User: The target is a PucR family transcriptional regulator from Mycobacteriales.

Target sequence: MPLVLVHAPDAARGLAEAVLGPVLELPGEDRDTLLETLDQWFDCGGSNTEVAQRLNYHRNTIHQRLRRIETLTGRRCADPKSAAELYIALRAIRLDS

Starting nanobody, numbered sequentially along its chain: QVQLQESGGGLVQAGGSLRLSCAASGRTDSIRAMGWFRQAPGKEREFVAAIYLSVDTTYDADSVKGRFAISRDNAKNTVYLQMNSLKPEDTAVYYCAALTKISSVRDESNYDYWGQGTQVTVSS

Here is the predicted structure of the unmutated complex.
Amino acid sequence: MPLVLVHAPDAARGLAEAVLGPVLELPGEDRDTLLETLDQWFDCGGSNTEVAQRLNYHRNTIHQRLRRIETLTGRRCADPKSAAELYIALRAIRLDS
Amino acid sequence: QVQLQESGGGLVQAGGSLRLSCAASGRTDSIRAMGWFRQAPGKEREFVAAIYLSVDTTYDADSVKGRFAISRDNAKNTVYLQMNSLKPEDTAVYYCAALTKISSVRDESNYDYWGQGTQVTVSS
């Protein structure tokens, strides 16, 4: 549990809305696919190959999905500050549901 | 325990403008987003526009993009829909709605509270 979610839950929710809002607005199947890909990307330590193996897709598919997330959110997964914002935003969505 | 009251509807000629207002009362601190939906006779209710209140991020339906704009007051208790370049196909009952969780603002099933609606009629 990131400490911001414990101490400033409204700020974490605002970050989720600001950063992942464009993903949340996709049609349900597309939205769920991108959010699951991002979940697994963090769980796999940023390894596209490991995500592809776990989800049983080609790594190019995982790469394209992550590129879509980056385009929609304006955050690059390879940038540590952006990845931190994506992670907090994602955790806020998961704990709110 | 949120109440929503729309106002500002009416009759307007094509090409005209209207501004709708929606005042929220009750437990408004729980509201994450507010939106507008509309229902024309014989049609399903459709998304028009919404705003995430904490970050002022807005979304519009393609059919109204460039013509309608959602905004809110400083108190975050009232949202507005500025409707410009109105067309006869914009004729509908317009509903204000509020949602209290982080979820899609375009999906009407995510909205917990609804106003009674205000009629907008655009004559040719």

Every structure and binding outcome here is computed rather than measured.

Would swapping the starting binder for its Ile102Met and Ser104Tyr variant improve binding?

Advisor: No, the prediction is a large setback. Binder Ile102 originally rests against target Arg13, Ala16, Ala92, Ile93 and Asp96, while binder Ser104 hydrogen-bonds to target Glu25. The variant cannot be placed reliably, perhaps because the new side chains crowd the CDR3 loop. The starting design remains the running best.

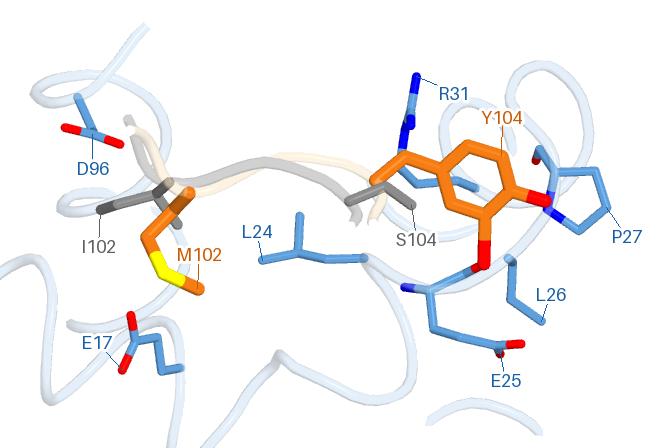
Ile102Met and Ser104Tyr near target Glu25 and Asp96, with old side chains gray, new ones orange and target residues blue. Throughout, dashed lines are the polar contacts of just the one model drawn; some don't hold up in repeat predictions, and the text doesn't count them.

User: Would the binder bind better or worse after Ser54Pro and Ser104Asn?

Advisor: Far worse, the model suggests. The binder's serines hydrogen-bond to target Glu17 and Glu25, respectively. Proline removes a hydroxyl and constrains CDR2, but without a dependable pose neither change can be singled out.

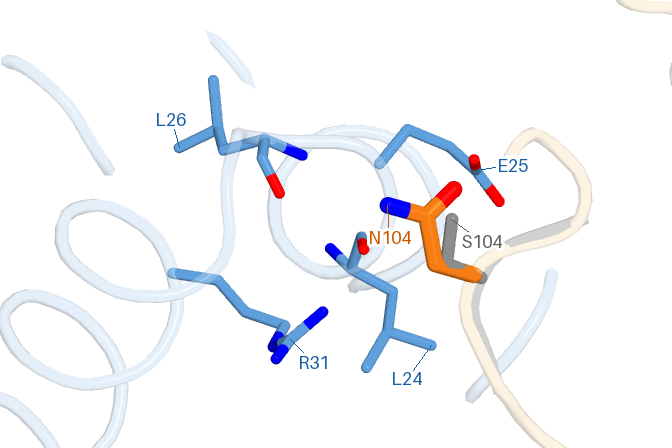
Ser104Asn overlaid on the earlier pose, near target Leu24 and Glu25.

User: Suppose Lys101Arg were present. Would this become a poorer binder?

Advisor: No, it is predicted to be about as good as before. Either side chain only grazes target Asp96. Binder Arg106 loses its backbone hydrogen bond and packing with target Glu25 at no evident cost. The change is not kept.

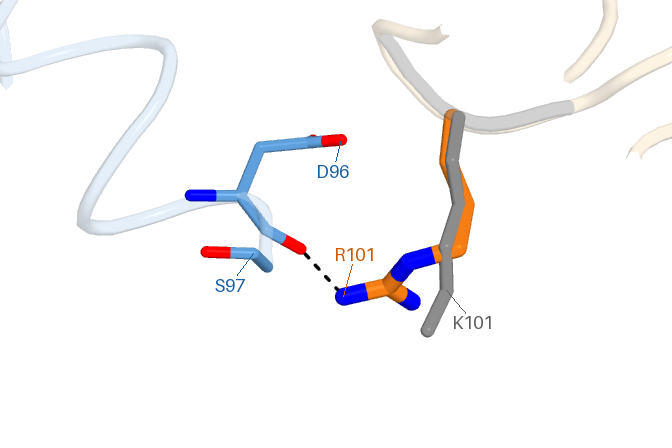
Lys101Arg beside target Asp96 and Ser97.

User: Do Tyr52Phe and Ser54Thr weaken binding?

Advisor: Yes, predicted binding weakens. Binder Tyr52 lies against target Glu17 and hydrogen-bonds to target Glu25, while binder Ser54 bonds to that same Glu17. The variant's placement is uncertain. Losing tyrosine's hydroxyl may matter, as may threonine's added methyl group.

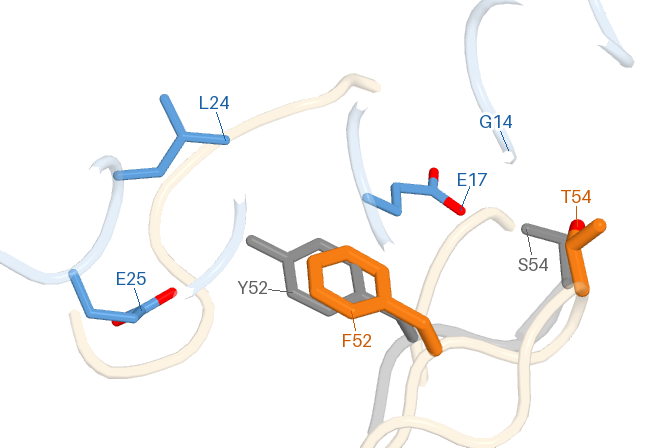
Tyr52Phe and Ser54Thr near target Glu17 and Glu25.

User: If Ile102Val were made, would binding suffer?

Advisor: No, binding is actually expected to improve, and this becomes the running best. Valine keeps the backbone hydrogen bond to target Asp96 and the contact with target Arg13. It trades packing against target Ala16, Ala92, Ile93 and Asp96 for contact with Glu17. The shorter side chain may seat the loop more comfortably, though the contacts alone do not explain the gain.

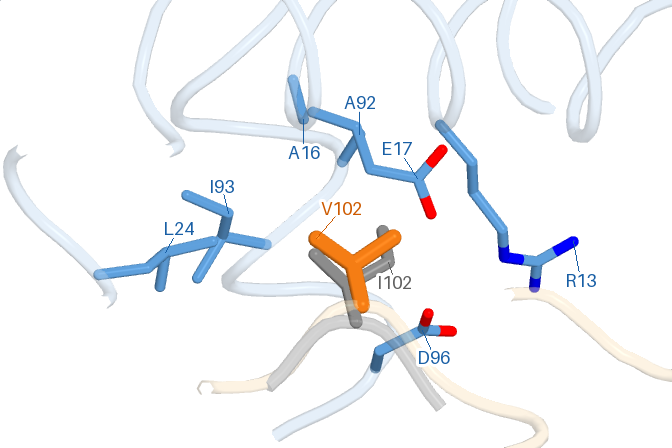
Ile102Val among target Arg13, Glu17, Ile93 and Asp96.

User: Do Tyr52Gly and Val105Leu undermine what the running best does well?

Advisor: Yes, severely, with no convincing complex predicted. Glycine removes the side chain spanning target Glu17 and Glu25. Leucine enlarges binder Val105, which touches target Glu25 and bonds to it through the backbone. Either could unsettle the fit.

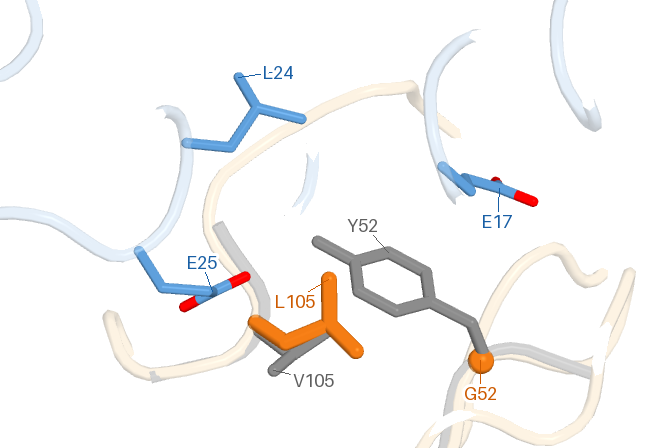
Tyr52Gly and Val105Leu overlaid on the earlier pose, near target Glu17 and Glu25.

User: Would swapping the running best for the Val55Asn variant improve binding?

Advisor: No, it is a lateral move in the predictions, so binder Val55 stays. Valine sits against target Ala18, whereas asparagine only brushes target Glu17 and Ala18. Binder Arg106 again loses its backbone bond and packing with target Glu25, suggesting these contacts are dispensable.

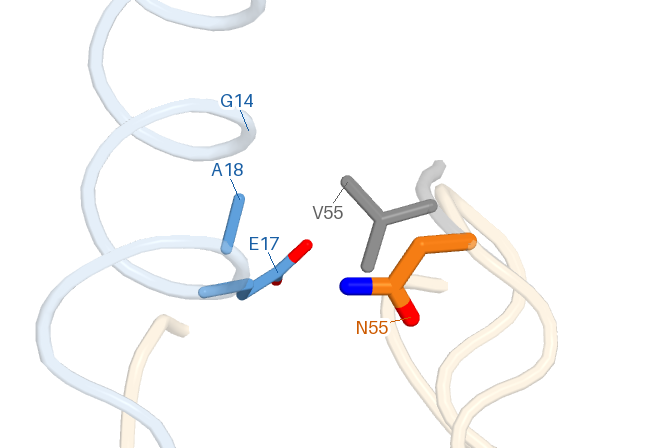
Val55Asn beside target Glu17 and Ala18.

User: Would binding be better or worse after Val55Tyr and Val105Tyr?

Advisor: Much worse, by prediction. The binder's valines fit against target Ala18 and Glu25, respectively, and the variant finds no reliable pose. One or both rings may be too large to lie against these helices.

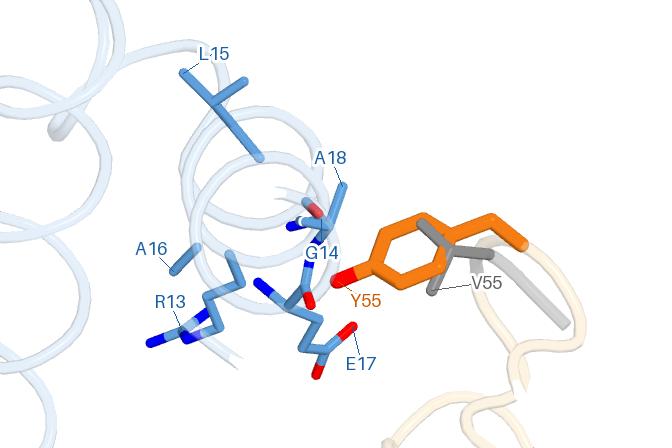
Val55Tyr overlaid on the earlier pose, near target Gly14 and Ala18.

User: Suppose Tyr52Arg and Val105Thr were present. Would this become a poorer binder?

Advisor: No, a far better one is predicted. Binder Arg52 preserves tyrosine's packing against target Glu17 and replaces its hydrogen bond to target Glu25 with a salt bridge. Binder Thr105 keeps valine's packing and backbone bond to that Glu25 while adding a hydroxyl hydrogen bond. A positive charge and a compact donor both suit a carboxylate, though their shares cannot be separated.

The gain comes despite target Glu25 losing its hydrogen bond from binder Ser104, and its packing and backbone bond from binder Arg106. Both changes join Val102 in the running best.

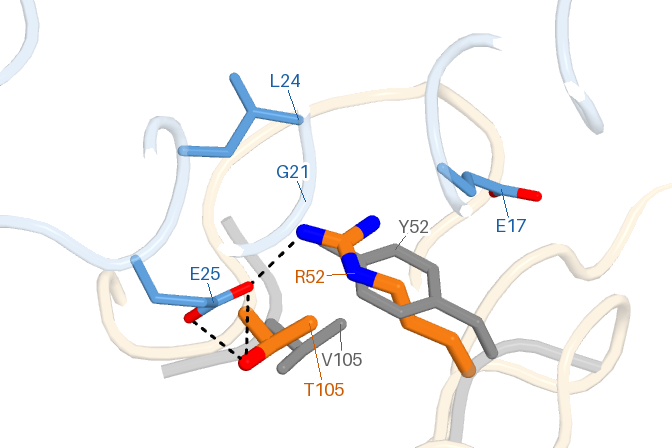
Tyr52Arg and Val105Thr near target Glu17 and Glu25.

User: Do Ser54Thr and Ser104Asn weaken binding?

Advisor: Yes, in the model they do. Binder Thr54 retains the bond to target Glu17. Binder Ser104 bonds to the backbone of target Leu24, and asparagine extends this to target Glu25 and Leu26 with added packing. These richer contacts leave the decline unexplained.

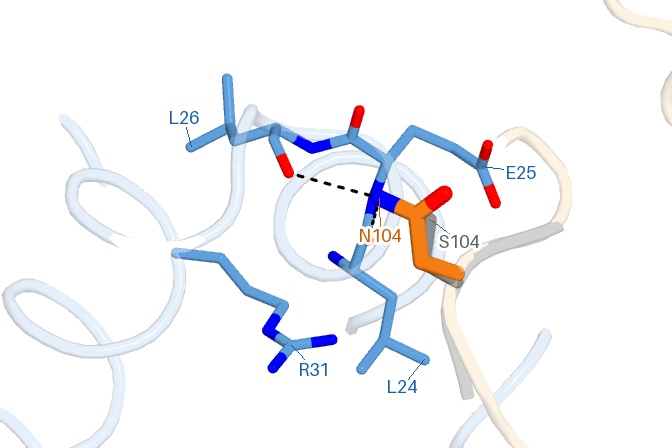
Ser104Asn beside target Leu24, Glu25 and Leu26.

User: If Arg52His and Ser104Val were made, would binding suffer?

Advisor: Yes, predicted binding suffers greatly, and the pose becomes uncertain. Histidine, shorter and mostly neutral, probably cannot sustain the salt bridge to target Glu25. Valine lacks the hydroxyl that serine offers the backbone of target Leu24.

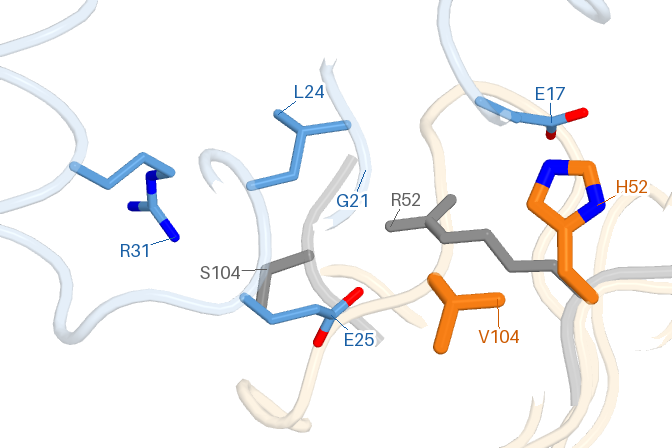
Arg52His and Ser104Val overlaid on the earlier pose, near target Leu24 and Glu25.

User: Do Val102Met and Ser104Tyr undermine the running best?

Advisor: Yes, computed binding falls sharply. Methionine keeps valine's contacts and also reaches target Ala16, Leu24, Arg31 and Ile93. Tyrosine exchanges serine's bond to target Leu24 for packing along target Glu25, Leu26 and Pro27. Meanwhile, binder Arg52 and Lys101 lose packing, and binder Arg32 approaches the like-charged target Arg13. The extra bulk may push the interface out of alignment.

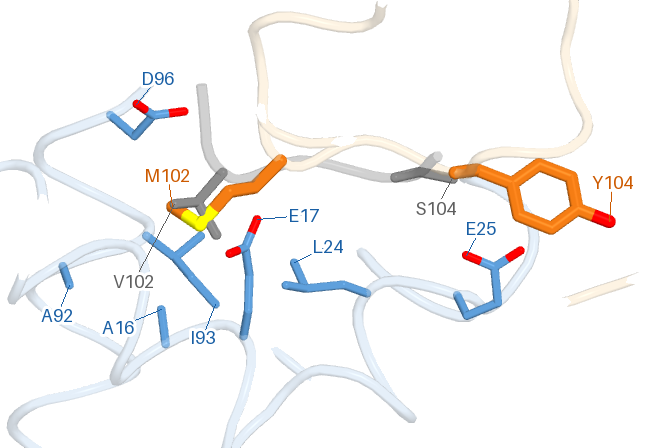
Val102Met and Ser104Tyr among target Leu24, Glu25 and Ile93.

User: Would switching to the Arg52Ile and Val102Gly variant improve binding?

Advisor: No, it is a major predicted setback, with no trustworthy pose. Isoleucine cannot form arginine's salt bridge to target Glu25. Glycine removes the side chain resting against target Arg13 and Glu17, and may loosen CDR3.

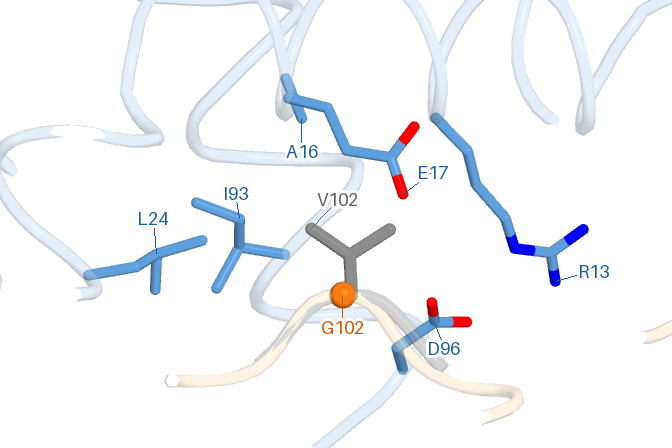
Val102Gly overlaid on the earlier pose, near target Arg13, Glu17 and Asp96.

User: Would the binder fare better or worse after Arg52Asn and Thr105Tyr?

Advisor: Far worse, according to the prediction. Both original side chains engage target Glu25, and the variant has no clear placement. Removing the positive charge while replacing a small donor with a large ring plausibly dismantles that arrangement.

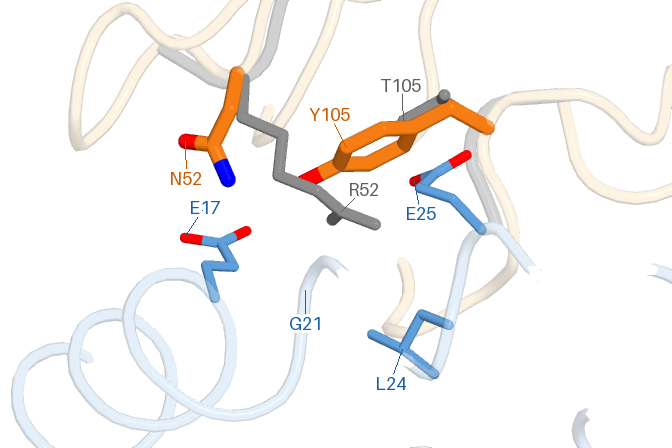
Arg52Asn and Thr105Tyr overlaid on the earlier pose, near target Glu17 and Glu25.

User: Suppose Arg52Gly and Tyr59Gln were present. Would the binder be poorer?

Advisor: Yes, it is expected to be much poorer. Glycine gives up arginine's reach to target Glu17 and Glu25, while glutamine replaces a ring lying against that Glu25. No settled pose emerges, and the missing charge is a likely contributor.

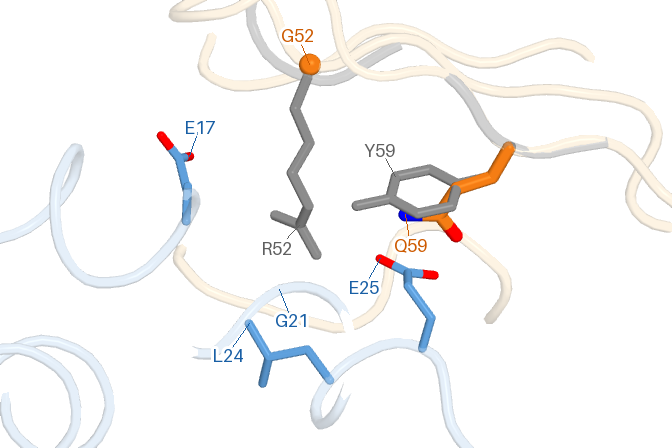
Arg52Gly and Tyr59Gln overlaid on the earlier pose, near target Glu17 and Glu25.

User: Do Tyr59His and Thr105Tyr weaken binding?

Advisor: Yes, modelled binding weakens greatly. Binder His59 loses steady contact with target Glu25, and binder Tyr105 touches it without threonine's hydrogen bonds. Binder Arg52 moves its salt bridge to target Glu17, and binder Arg106 loses its own to target Glu25. A new bond from binder Thr57 to that Glu25 apparently cannot compensate.

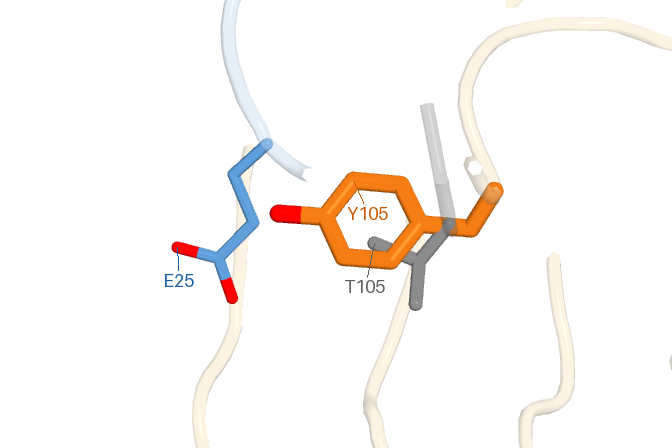
Thr105Tyr beside target Glu25.

User: If Lys101Gly and Thr105Val were made, would binding suffer?

Advisor: Yes, heavily, the model indicates. Glycine loses lysine's packing against target Asp96. Valine keeps the backbone bond to target Glu25 but loses threonine's hydroxyl bond and packing. Binder Ser104 switches to that glutamate, while binder Arg106 loses its salt bridge there. This fits a useful role for threonine's hydroxyl, though a more flexible loop could also contribute.

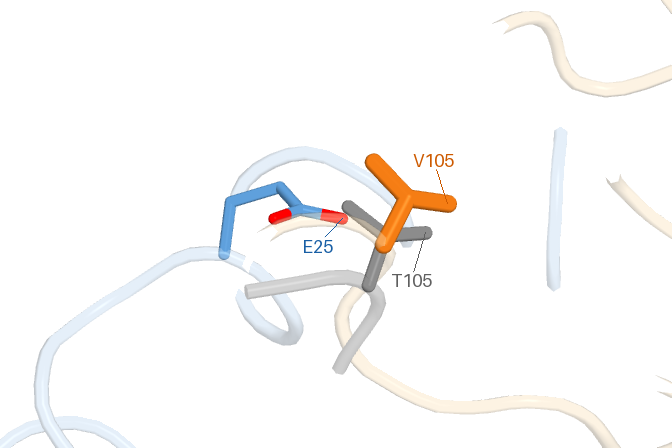
Thr105Val beside target Glu25.

User: Do Ser54Lys and Asp107Pro undermine what the running best does well?

Advisor: Yes, the predicted loss is large, and the binder cannot be positioned with confidence. Lysine may be too long for the spot where serine bonds to target Glu17, despite its complementary charge. Binder Asp107 has no consistent target contact, but proline could reshape CDR3.

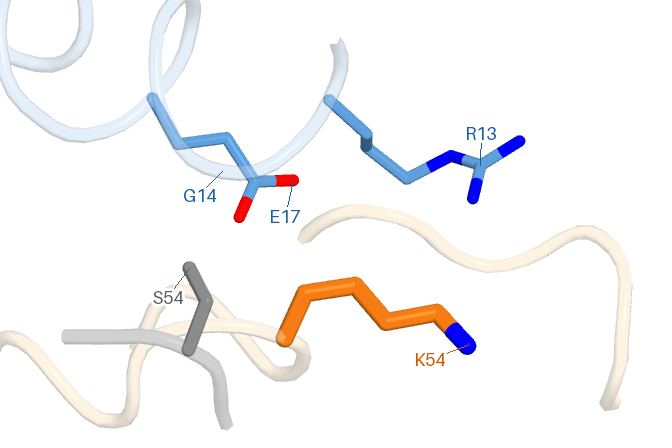
Ser54Lys near target Arg13, Gly14 and Glu17.

User: Would swapping the running best for the Tyr59Asn and Arg106Lys variant improve binding?

Advisor: Yes, an improvement is predicted, and both changes are kept. Binder Asn59 still lies against target Glu25. Binder Lys106 hydrogen-bonds to that glutamate's backbone in place of arginine's salt bridge, and binder Ser104 shifts its bond from target Leu24 to Glu25. Slimmer side chains may fit better around the glutamate, though neither change is tested alone.

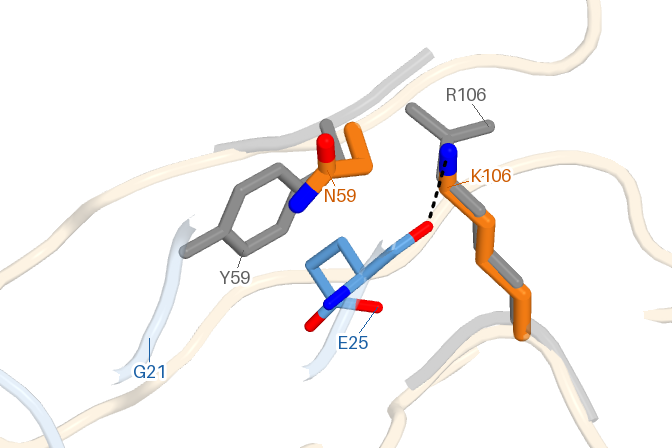
Tyr59Asn and Arg106Lys near target Gly21 and Glu25.

User: Which design is best overall, and what does this target want from a binder?

Advisor: The best design carries Tyr52Arg, Tyr59Asn, Ile102Val, Val105Thr and Arg106Lys, and is predicted to bind far better than the start, with a confidently modelled interface.

Its sequence: QVQLQESGGGLVQAGGSLRLSCAASGRTDSIRAMGWFRQAPGKEREFVAAIRLSVDTTNDADSVKGRFAISRDNAKNTVYLQMNSLKPEDTAVYYCAALTKVSSTKDESNYDYWGQGTQVTVSS

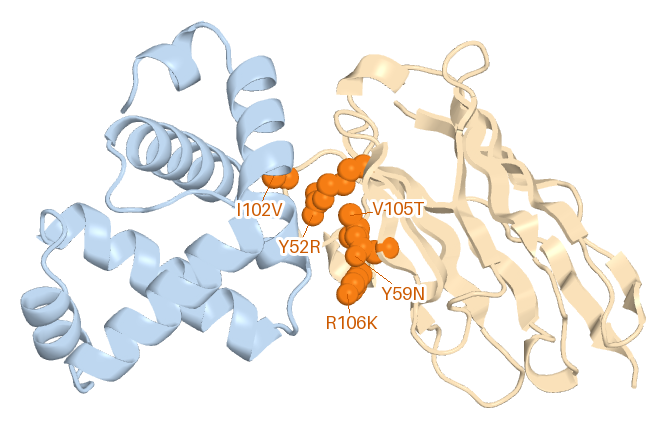
The final complex, with the target pale blue, the binder pale orange and side chains that differ from the start as orange spheres.

The predictions favor positive charge and compact hydrogen-bond donors around target Glu17 and Glu25. Binder Arg52 spans both, lying against the first and forming a salt bridge with the second. Target Glu17 also takes a salt bridge from binder Arg32 and a hydrogen bond from binder Ser54. Target Glu25 is surrounded by the hydroxyls of binder Ser104 and Thr105, with binder Asn59 alongside and Lys106 reaching its backbone.

At binder position 102, the predictions prefer a small branched hydrophobe, valine over isoleucine, with its backbone bonded to target Asp96. Binder positions 55 and 101 appear to allow some latitude, accepting asparagine and arginine, respectively.

The predictions discourage replacing binder Arg52 with neutral residues, enlarging Ser54 or Ser104, placing tyrosine at 105, and introducing glycine or proline at the loop positions tried. Those warnings all come from paired changes, so individual blame remains uncertain. Extra contacts alone do not ensure better predicted binding, and the favored side chains appear to be those that meet the glutamates without displacing their neighbors.